How can a small protein cover a surface that mixes oily side chains, charged groups and exposed backbone? Nonpolar groups gain from being buried, while polar groups that give up water need new partners. This site on DNA-directed RNA polymerase subunit Rpo8, from Acidilobus, poses that problem across a patch of strands, loops and a little helix.

The target sequence is: MVSLSLEVKDVQPSKLEGVKIARAEGQSETVTFDVIESIYTVNSGDKIEIVIDESKPNDLDSFEFCGHGYLAADESKGFTLLSLWGILFKFAPPLGLKADTKYYLCMRRVKG

The starting design, an 85-residue minibinder, is: MTKEEAMKELEKILDKELNKDGDVEVPKASPEEKAKTKEAVKKVAQQRFSNFLKKYGVDNLAFLKDNLPEDLQAVLAGLPPKKKQ

Modelled complex:
Amino acid sequence: MVSLSLEVKDVQPSKLEGVKIARAEGQSETVTFDVIESIYTVNSGDKIEIVIDESKPNDLDSFEFCGHGYLAADESKGFTLLSLWGILFKFAPPLGLKADTKYYLCMRRVKG
Amino acid sequence: MTKEEAMKELEKILDKELNKDGDVEVPKASPEEKAKTKEAVKKVAQQRFSNFLKKYGVDNLAFLKDNLPEDLQAVLAGLPPKKKQ
């Protein structure tokens, strides 16, 4: 299980219709990810938690969004790229995830 | 395989897979909101795949007929990766 506490630093338009691209930072982590506006929104200054695990979290209802997907790139490139059917989450530095394993990624705003 | 045919095959795969399980969801959403979420994810996946097909060019779409699931996996990473030598 990986649990990251992050603050959204930037939200930018995407070329993809209905999508924004958010960048969030923690103590030593950076995450750049797709936001589908019809599902949820984030703004600069929002605090978020991202949880990644092979198992679905027991507290599923506490999250605003969950997906289940595989890595879309080799971590040797210096990052983890997790794809939830095309919703991309890019983590730097790499998280140490396995390429042949399907992960749940769940996200919630902590206070916002 | 034409671009239109490839996009129709993608739609079939998405309709099957996103309707079968909770691969993308908003846990507290109503059934109607969950259906809208799956449609929104499907729309994004279709846009990314369309952009992938542009990268290959129309003249190269014939090879996708026999490799559509693998190409889908490479772009969307929604299915188990295939390891080939």
């Amino acid at each position: 299980m990986v649990s990251l506490s992050l603050e959204v630093k930037d939200v930018q338009p995407s070329k993809l219709e209905g999508v924004k691209i958010a960048r969030a930072e923690g103590q030593s982590e950076t995450v750049t990810f797709d936001v589908i506006e019809s599902i949820y929104t984030v703004n600069s200054g929002d605090k978020i938690e991202i949880v990644i695990d092979e198992s679905k979290p027991n507290d599923l209802d506490s999250f605003e969004f969950c997906g289940h997907g595989y890595l879309a790139a080799d971590e040797s490139k210096g990052f983890t790229l997790l794809s939830l059917w095309g919703i991309l989450f890019k983590f730097a530095p790499p998280l140490g995830l396995k390429a042949d394993t399907k992960y749940y990624l769940c996200m919630r705003r902590v206070k916002g | 395989m034409t671009k239109e045919e490839a996009m129709k095959e993608l739609e079939k795969i998405l309709d099957k897979e996103l309707n079968k399980d909770g691969d993308v969801e908003v846990p507290k959403a109503s059934p109607e909101e969950k259906a809208k979420t799956k449609e929104a994810v499907k729309k994004v996946a279709q846009q990314r795949f369309s952009n992938f097909l542009k990268k290959y060019g129309v003249d190269n779409l014939a090879f996708l007929k026999d490799n559509l699931p693998e190409d889908l996996q490479a772009v969307l990473a929604g299915l188990p990766p295939k390891k080939k030598q």

All structures and binding effects here come from computation, not from measurement. Each round makes substitutions in the incumbent, the best binder so far, and is compared with it.

Round 1. What follows from V to F at position 41 and Q to K at 47, both in helix 2, with L to E at 76 in helix 4?

Result. The variant is predicted to bind much more weakly, and it cannot be placed reliably. In the incumbent, V41 rests against target I87, Q47 lies along target L16 and E17, and the L76 backbone hydrogen-bonds to target S83. Added bulk or charge could disturb these contacts, but no substitution is isolated.

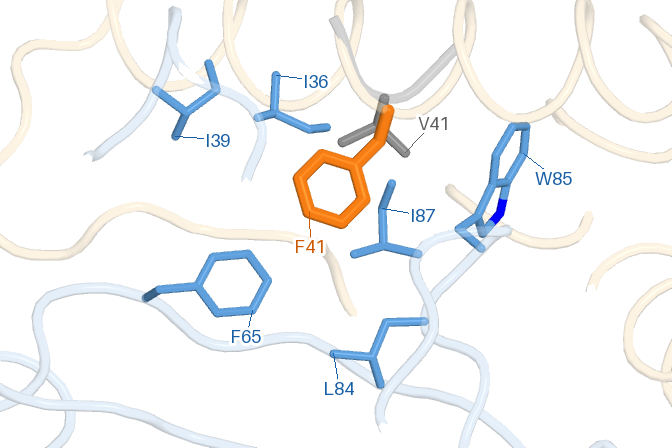
V to F at position 41 near target I39, F65 and I87, with the old side chain gray, the new one orange and target residues blue. Dashes in these pictures mark polar contacts in a single prediction; the text follows the consensus of the predictions, so the two can differ.

Round 2. How does the binder fare with V to R at position 41, plus P to Q at 80 and P to D at 81 in its tail?

Result. Predicted binding is far worse, with no trustworthy arrangement of the complex. The valine had met target I87 and the prolines target Y70, so polar replacements plausibly suit these hydrophobic contacts poorly.

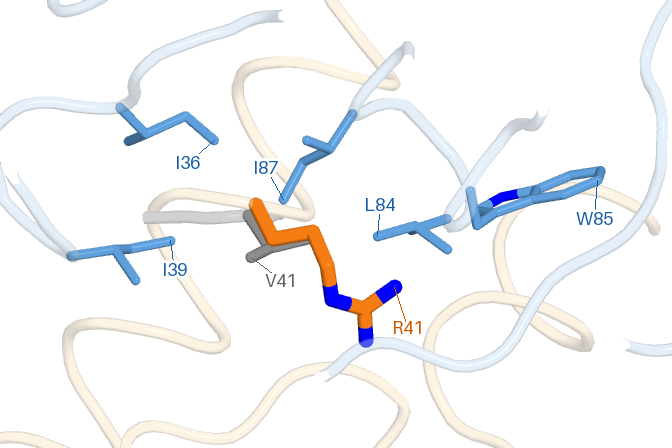
V to R at position 41, with target I36, I39 and I87.

Round 3. What about V to I at position 41 alone?

Result. Predicted binding is about the same, and the starting design stays. Isoleucine keeps the contact with target I87 and reaches target I39, while contacts elsewhere come and go. The site appears to accept a slightly larger aliphatic group without rewarding it.

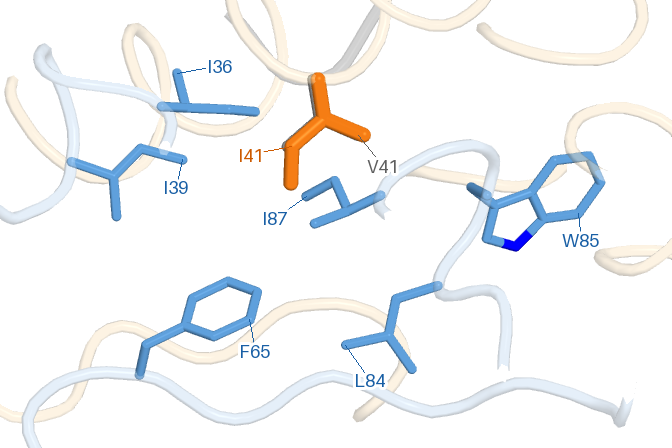
V to I at position 41, with target I39 and I87.

Round 4. What happens when the loops receive V to H at position 26, K to N at 28 and G to K at 78?

Result. The set is computed to be strongly unfavorable. Binder K28 had leaned on target D61, whereas V26 and G78 only grazed the target. The variant's placement is uncertain, and the old contacts do not explain so large a loss.

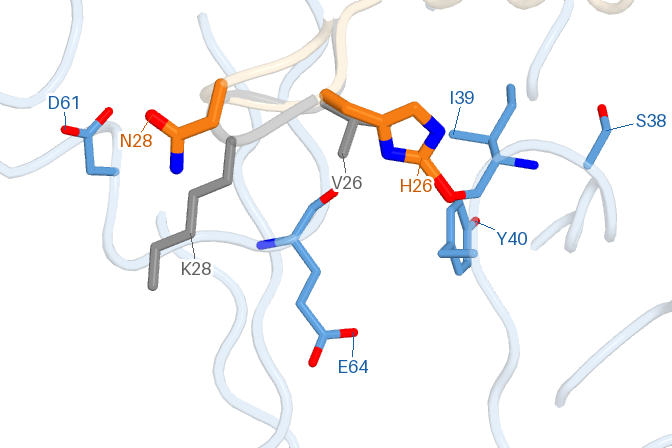
V to H at position 26 and K to N at 28, with target I39, D61 and E64.

Round 5. How does helix 2 respond to V to A at position 44, Q to F at 47 and R to P at 48?

Result. This design is predicted to bind far worse and finds no dependable fit. Binder V44 had covered target V19 and I36, while R48 formed a salt bridge with target D34 and a hydrogen bond to the backbone of target G86. Proline can supply neither bond and tends to break helices, a likely contributor.

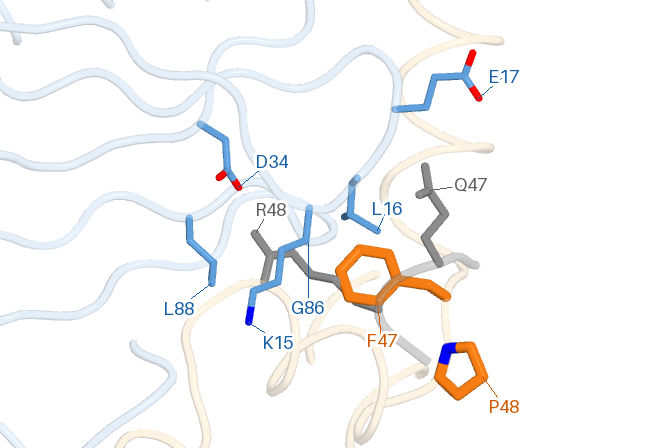
Q to F at position 47 and R to P at 48, with target L16, E17, D34 and G86.

Round 6. What does A to L at position 77, in helix 4, do?

Result. Computed binding hardly changes, so the incumbent stands. The alanine touched target Y70 and A72 and shared a backbone hydrogen bond with Y70, whereas leucine has no lasting partner. Those contacts seem dispensable in this design.

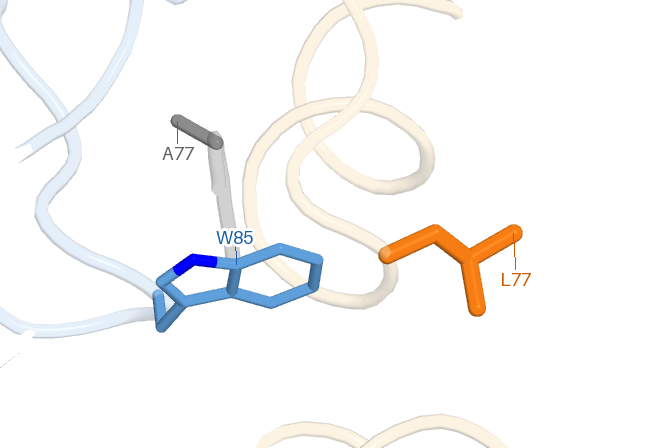
A to L at position 77 with target W85, the old binder overlaid on the new pose.

Round 7. What comes of I to L at position 13 in helix 1, V to G at loop position 26 and L to Y at 72 in helix 4?

Result. The variant is predicted to bind more weakly, and its geometry is unresolved. The original residues made little or no contact with the target. Glycine may loosen the loop, though this is conjecture.

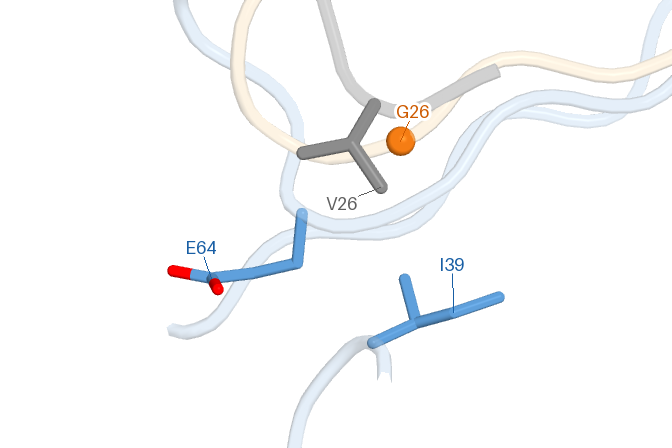
V to G at position 26, with target I39 and E64.

Round 8. What if helix 2 takes A to L at position 40, Q to L at 47 and R to F at 48?

Result. The combination is computed to be unfavorable. Binder L40 reaches target I36 and F48 still meets target G86 and L88, but L47 disengages. The salt bridge to target D34 disappears, as do the hydrogen bonds to the target backbone at E17 and G86. Nonpolar contact apparently fails to repay these polar losses.

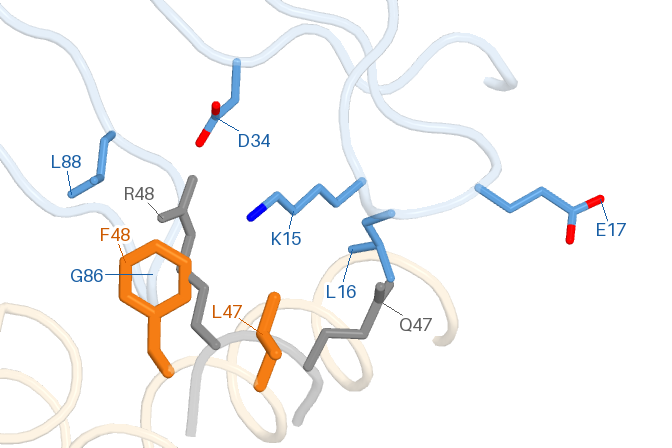
R to F at position 48 and Q to L at 47, with target E17, D34, G86 and L88.

Round 9. What is the effect of E to F at position 25, in the loop after helix 1?

Result. The design is predicted to bind more tightly and becomes the incumbent. Glutamate offered only a backbone hydrogen bond with target C66. Phenylalanine retains it and lays its ring against target L60 and C66, and binder P27 now meets that cysteine too. Burying this nonpolar patch probably outweighs the contacts lost at binder A77 and L79.

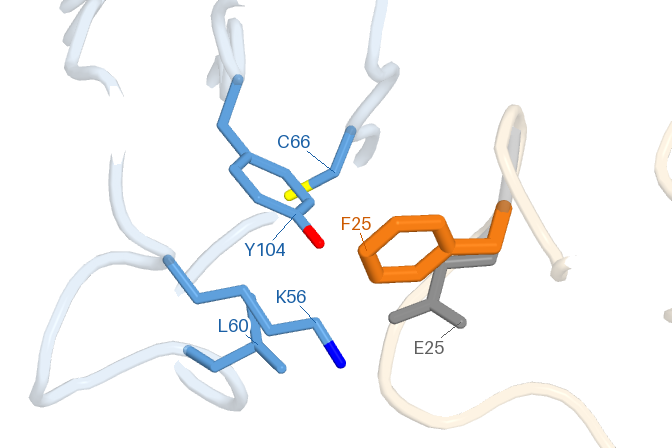
E to F at position 25, with target L60, C66 and Y104.

Round 10. With binder F25 carried forward, how do E to I at position 70, Q to D at 73 and A to V at 77 fare in helix 4?

Result. Together they are predicted to weaken binding. Binder E70 had rested on target Y70, but I70 and V77 merely brush the target and D73 has no stable contact. New backbone hydrogen bonds nearby suggest that the helix resettles, without net benefit.

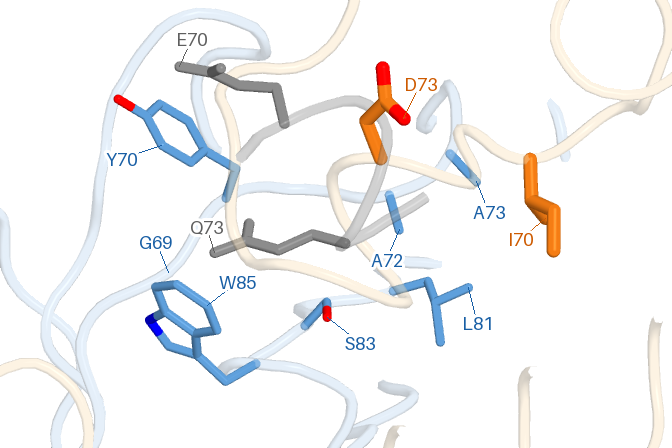
Q to D at position 73 and E to I at 70, with target Y70, A72, S83 and W85.

Round 11. And A to I at position 77 by itself?

Result. This substitution is computed to be unfavorable. Alanine's faint contacts with target A72, S83 and L88 vanish, which explains little. Isoleucine, like valine, branches next to the backbone and may suit this helix less than alanine or leucine does.

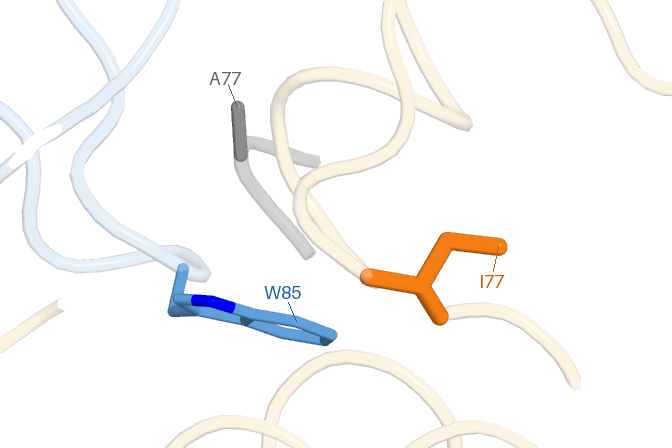
A to I at position 77 with target W85, the old binder overlaid on the new pose.

Round 12. What does P to F at loop position 27 change?

Result. Predicted binding stays roughly level, and proline is retained. The phenyl ring touches target L60 but lacks proline's contacts with target F63 and C66, and binder D23 loses hydrogen bonds. Binder Q73 picks up target A72, yet the contacts do not clearly account for the tie.

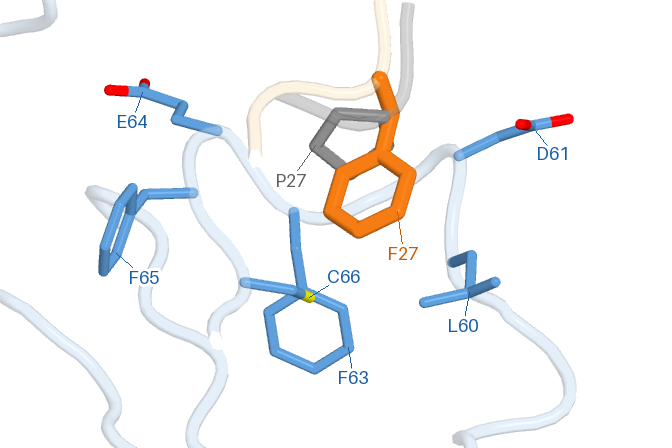
P to F at position 27, with target L60, F63 and C66.

Round 13. How does F to S at position 25 compare?

Result. The serine variant is predicted to bind much more weakly. Its backbone still hydrogen-bonds to target C66, but the small polar side chain no longer covers target L60 and C66. This supports the inference that the ring's burial is what makes F25 valuable.

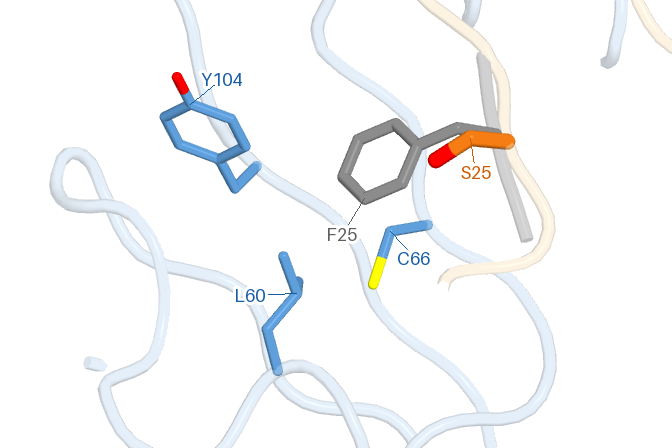
F to S at position 25, with target L60, C66 and Y104.

Round 14. What follows from L to M at position 18 in helix 1, with T to M at 37 and Q to I at 47 in helix 2?

Result. The design is predicted to bind worse. The methionines preserve contact with target W85 and I39, respectively. Binder I47 keeps target L16 but cannot replace glutamine's hydrogen bond to the target E17 backbone, and binder D23 loses its polar links to target H68, W85 and K102. Either loss could matter.

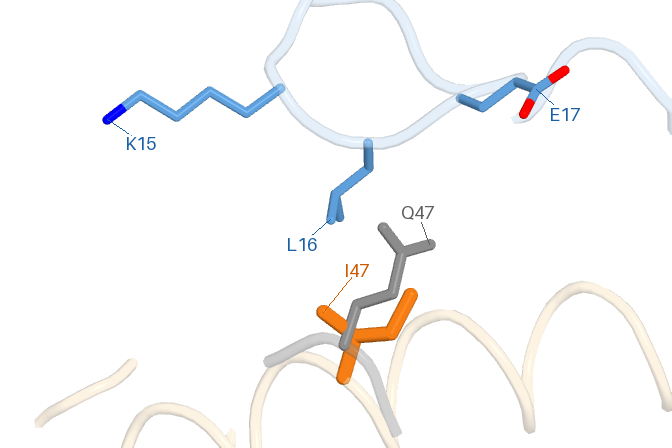
Q to I at position 47, with target K15, L16 and E17.

Round 15. What happens with P to I at position 27, L to N at 76 and L to V at 79, just past helix 4?

Result. Computed binding is far weaker. Binder I27 leaves proline's place against target L60, F63 and C66. Position 76 lets go of target W85 and G86, and position 79 of target A72 and A73. Shedding nonpolar contact in several regions at once is a likely cause.

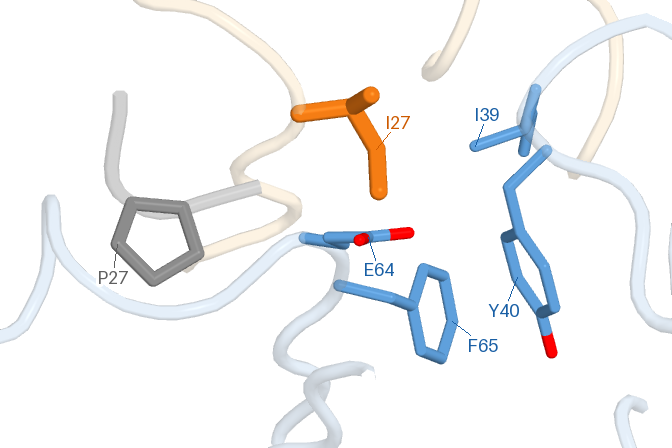
P to I at position 27 with target E64 and F65, the old binder overlaid on the new pose.

Round 16. What does L to Y at position 18 do alone?

Result. It is computed to be unfavorable. Both side chains lie against target W85, and binder A74 even gains a backbone hydrogen bond to target S83, so the contacts leave the decline unexplained.

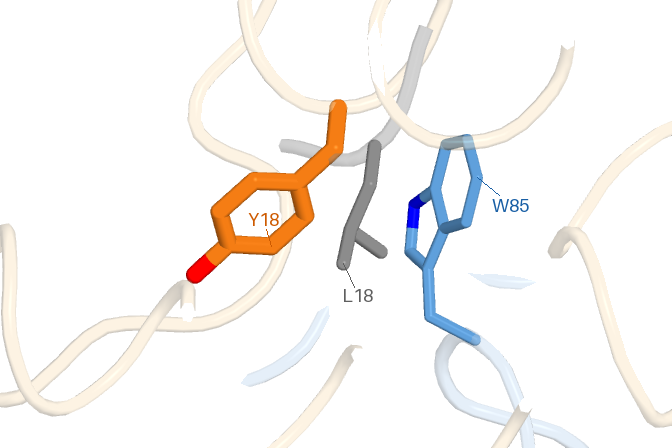
L to Y at position 18, with target W85.

Round 17. How do D to N at position 23 and K to L at 28, both in the loop, fare with T to I at 37?

Result. This design is predicted to bind much more tightly and becomes the incumbent. Binder N23 keeps the backbone pairing with target H68 and still touches target W85, though without the hydrogen bond, and a hydrogen bond replaces the salt bridge to target K102. Binder L28 and I37 keep their predecessors' partners, target D61 and I39. Elsewhere, binder V26 settles against target E64 and P69 against target Y70. Isoleucine may match the oily I39 better than threonine does, but the credit belongs to the set.

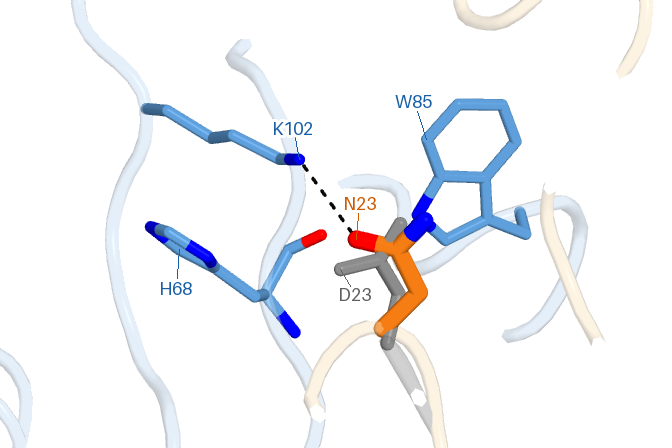
D to N at position 23, with target H68, W85 and K102.

Round 18. On this new incumbent, what comes of F to V at position 25, V to L at 26 and A to E at 40?

Result. The variant is predicted to bind far worse. Binder V25 still touches target L60 and C66 but misses target Y104, which the incumbent's ring reaches. Binder L26 only skims target E64, and E40 meets target S38 instead of I39. Less burial at position 25 would fit earlier rounds, although the other substitutions may share the blame.

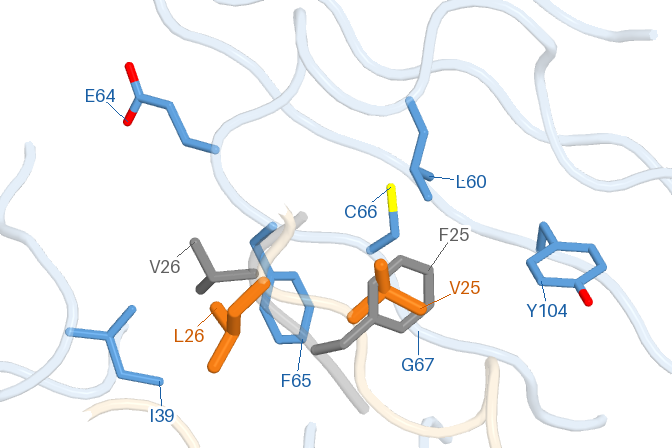
F to V at position 25 and V to L at 26, with target L60, E64, C66 and Y104.

Round 19. What is the effect of L to F at position 28, I to A at 37 and A to L at 77?

Result. The set is computed to be strongly unfavorable. Binder F28 and A37 remain beside target D61 and I39, while position 77 trades target L88 for W85 and S83. Binder V26 loses target E64, and binder P69 and E70 lose target Y70. Thinner coverage of I39 and a shifted helix 4 are both plausible causes.

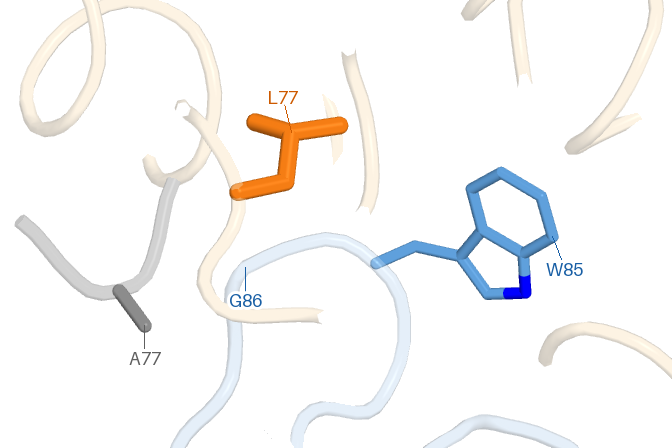
A to L at position 77 with target W85 and G86, the old binder overlaid on the new pose.

The best design overall comes from round 17 and is predicted to bind far better than the start, with a confidently modelled interface. It carries D to N at position 23, E to F at 25, K to L at 28 and T to I at 37.

Its sequence is: MTKEEAMKELEKILDKELNKDGNVFVPLASPEEKAKIKEAVKKVAQQRFSNFLKKYGVDNLAFLKDNLPEDLQAVLAGLPPKKKQ

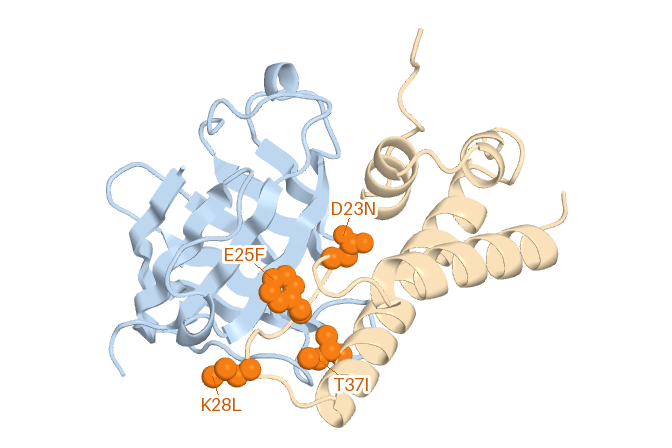
The whole final complex, with the target pale blue, the binder pale orange and side chains that differ from the start as orange spheres.

The predictions favor a binder loop that pairs its backbone with target C66 and H68 and covers the nonpolar surface alongside. The clearest preference is for phenylalanine at binder position 25, against target L60, C66 and Y104. Binder N23, L28 and I37 are favored as a group, and position 27 accepts proline or phenylalanine.

In helix 2, the favored pattern places aliphatic side chains at 37, 40, 41 and 44 against target I39, I87, V19 and I36. Binder Q47 and R48 follow, hydrogen-bonding to the target backbone, with the arginine also pairing with target D34. Binder L18 and L76 help cover target W85, and no replacement tried improves on alanine at 77.

Single substitutions argue against serine at binder position 25, tyrosine at 18 and isoleucine at 77. Combined substitutions suggest, less certainly, avoiding charges opposite the target's nonpolar patches and nonpolar replacements for the binder's Q47 and R48.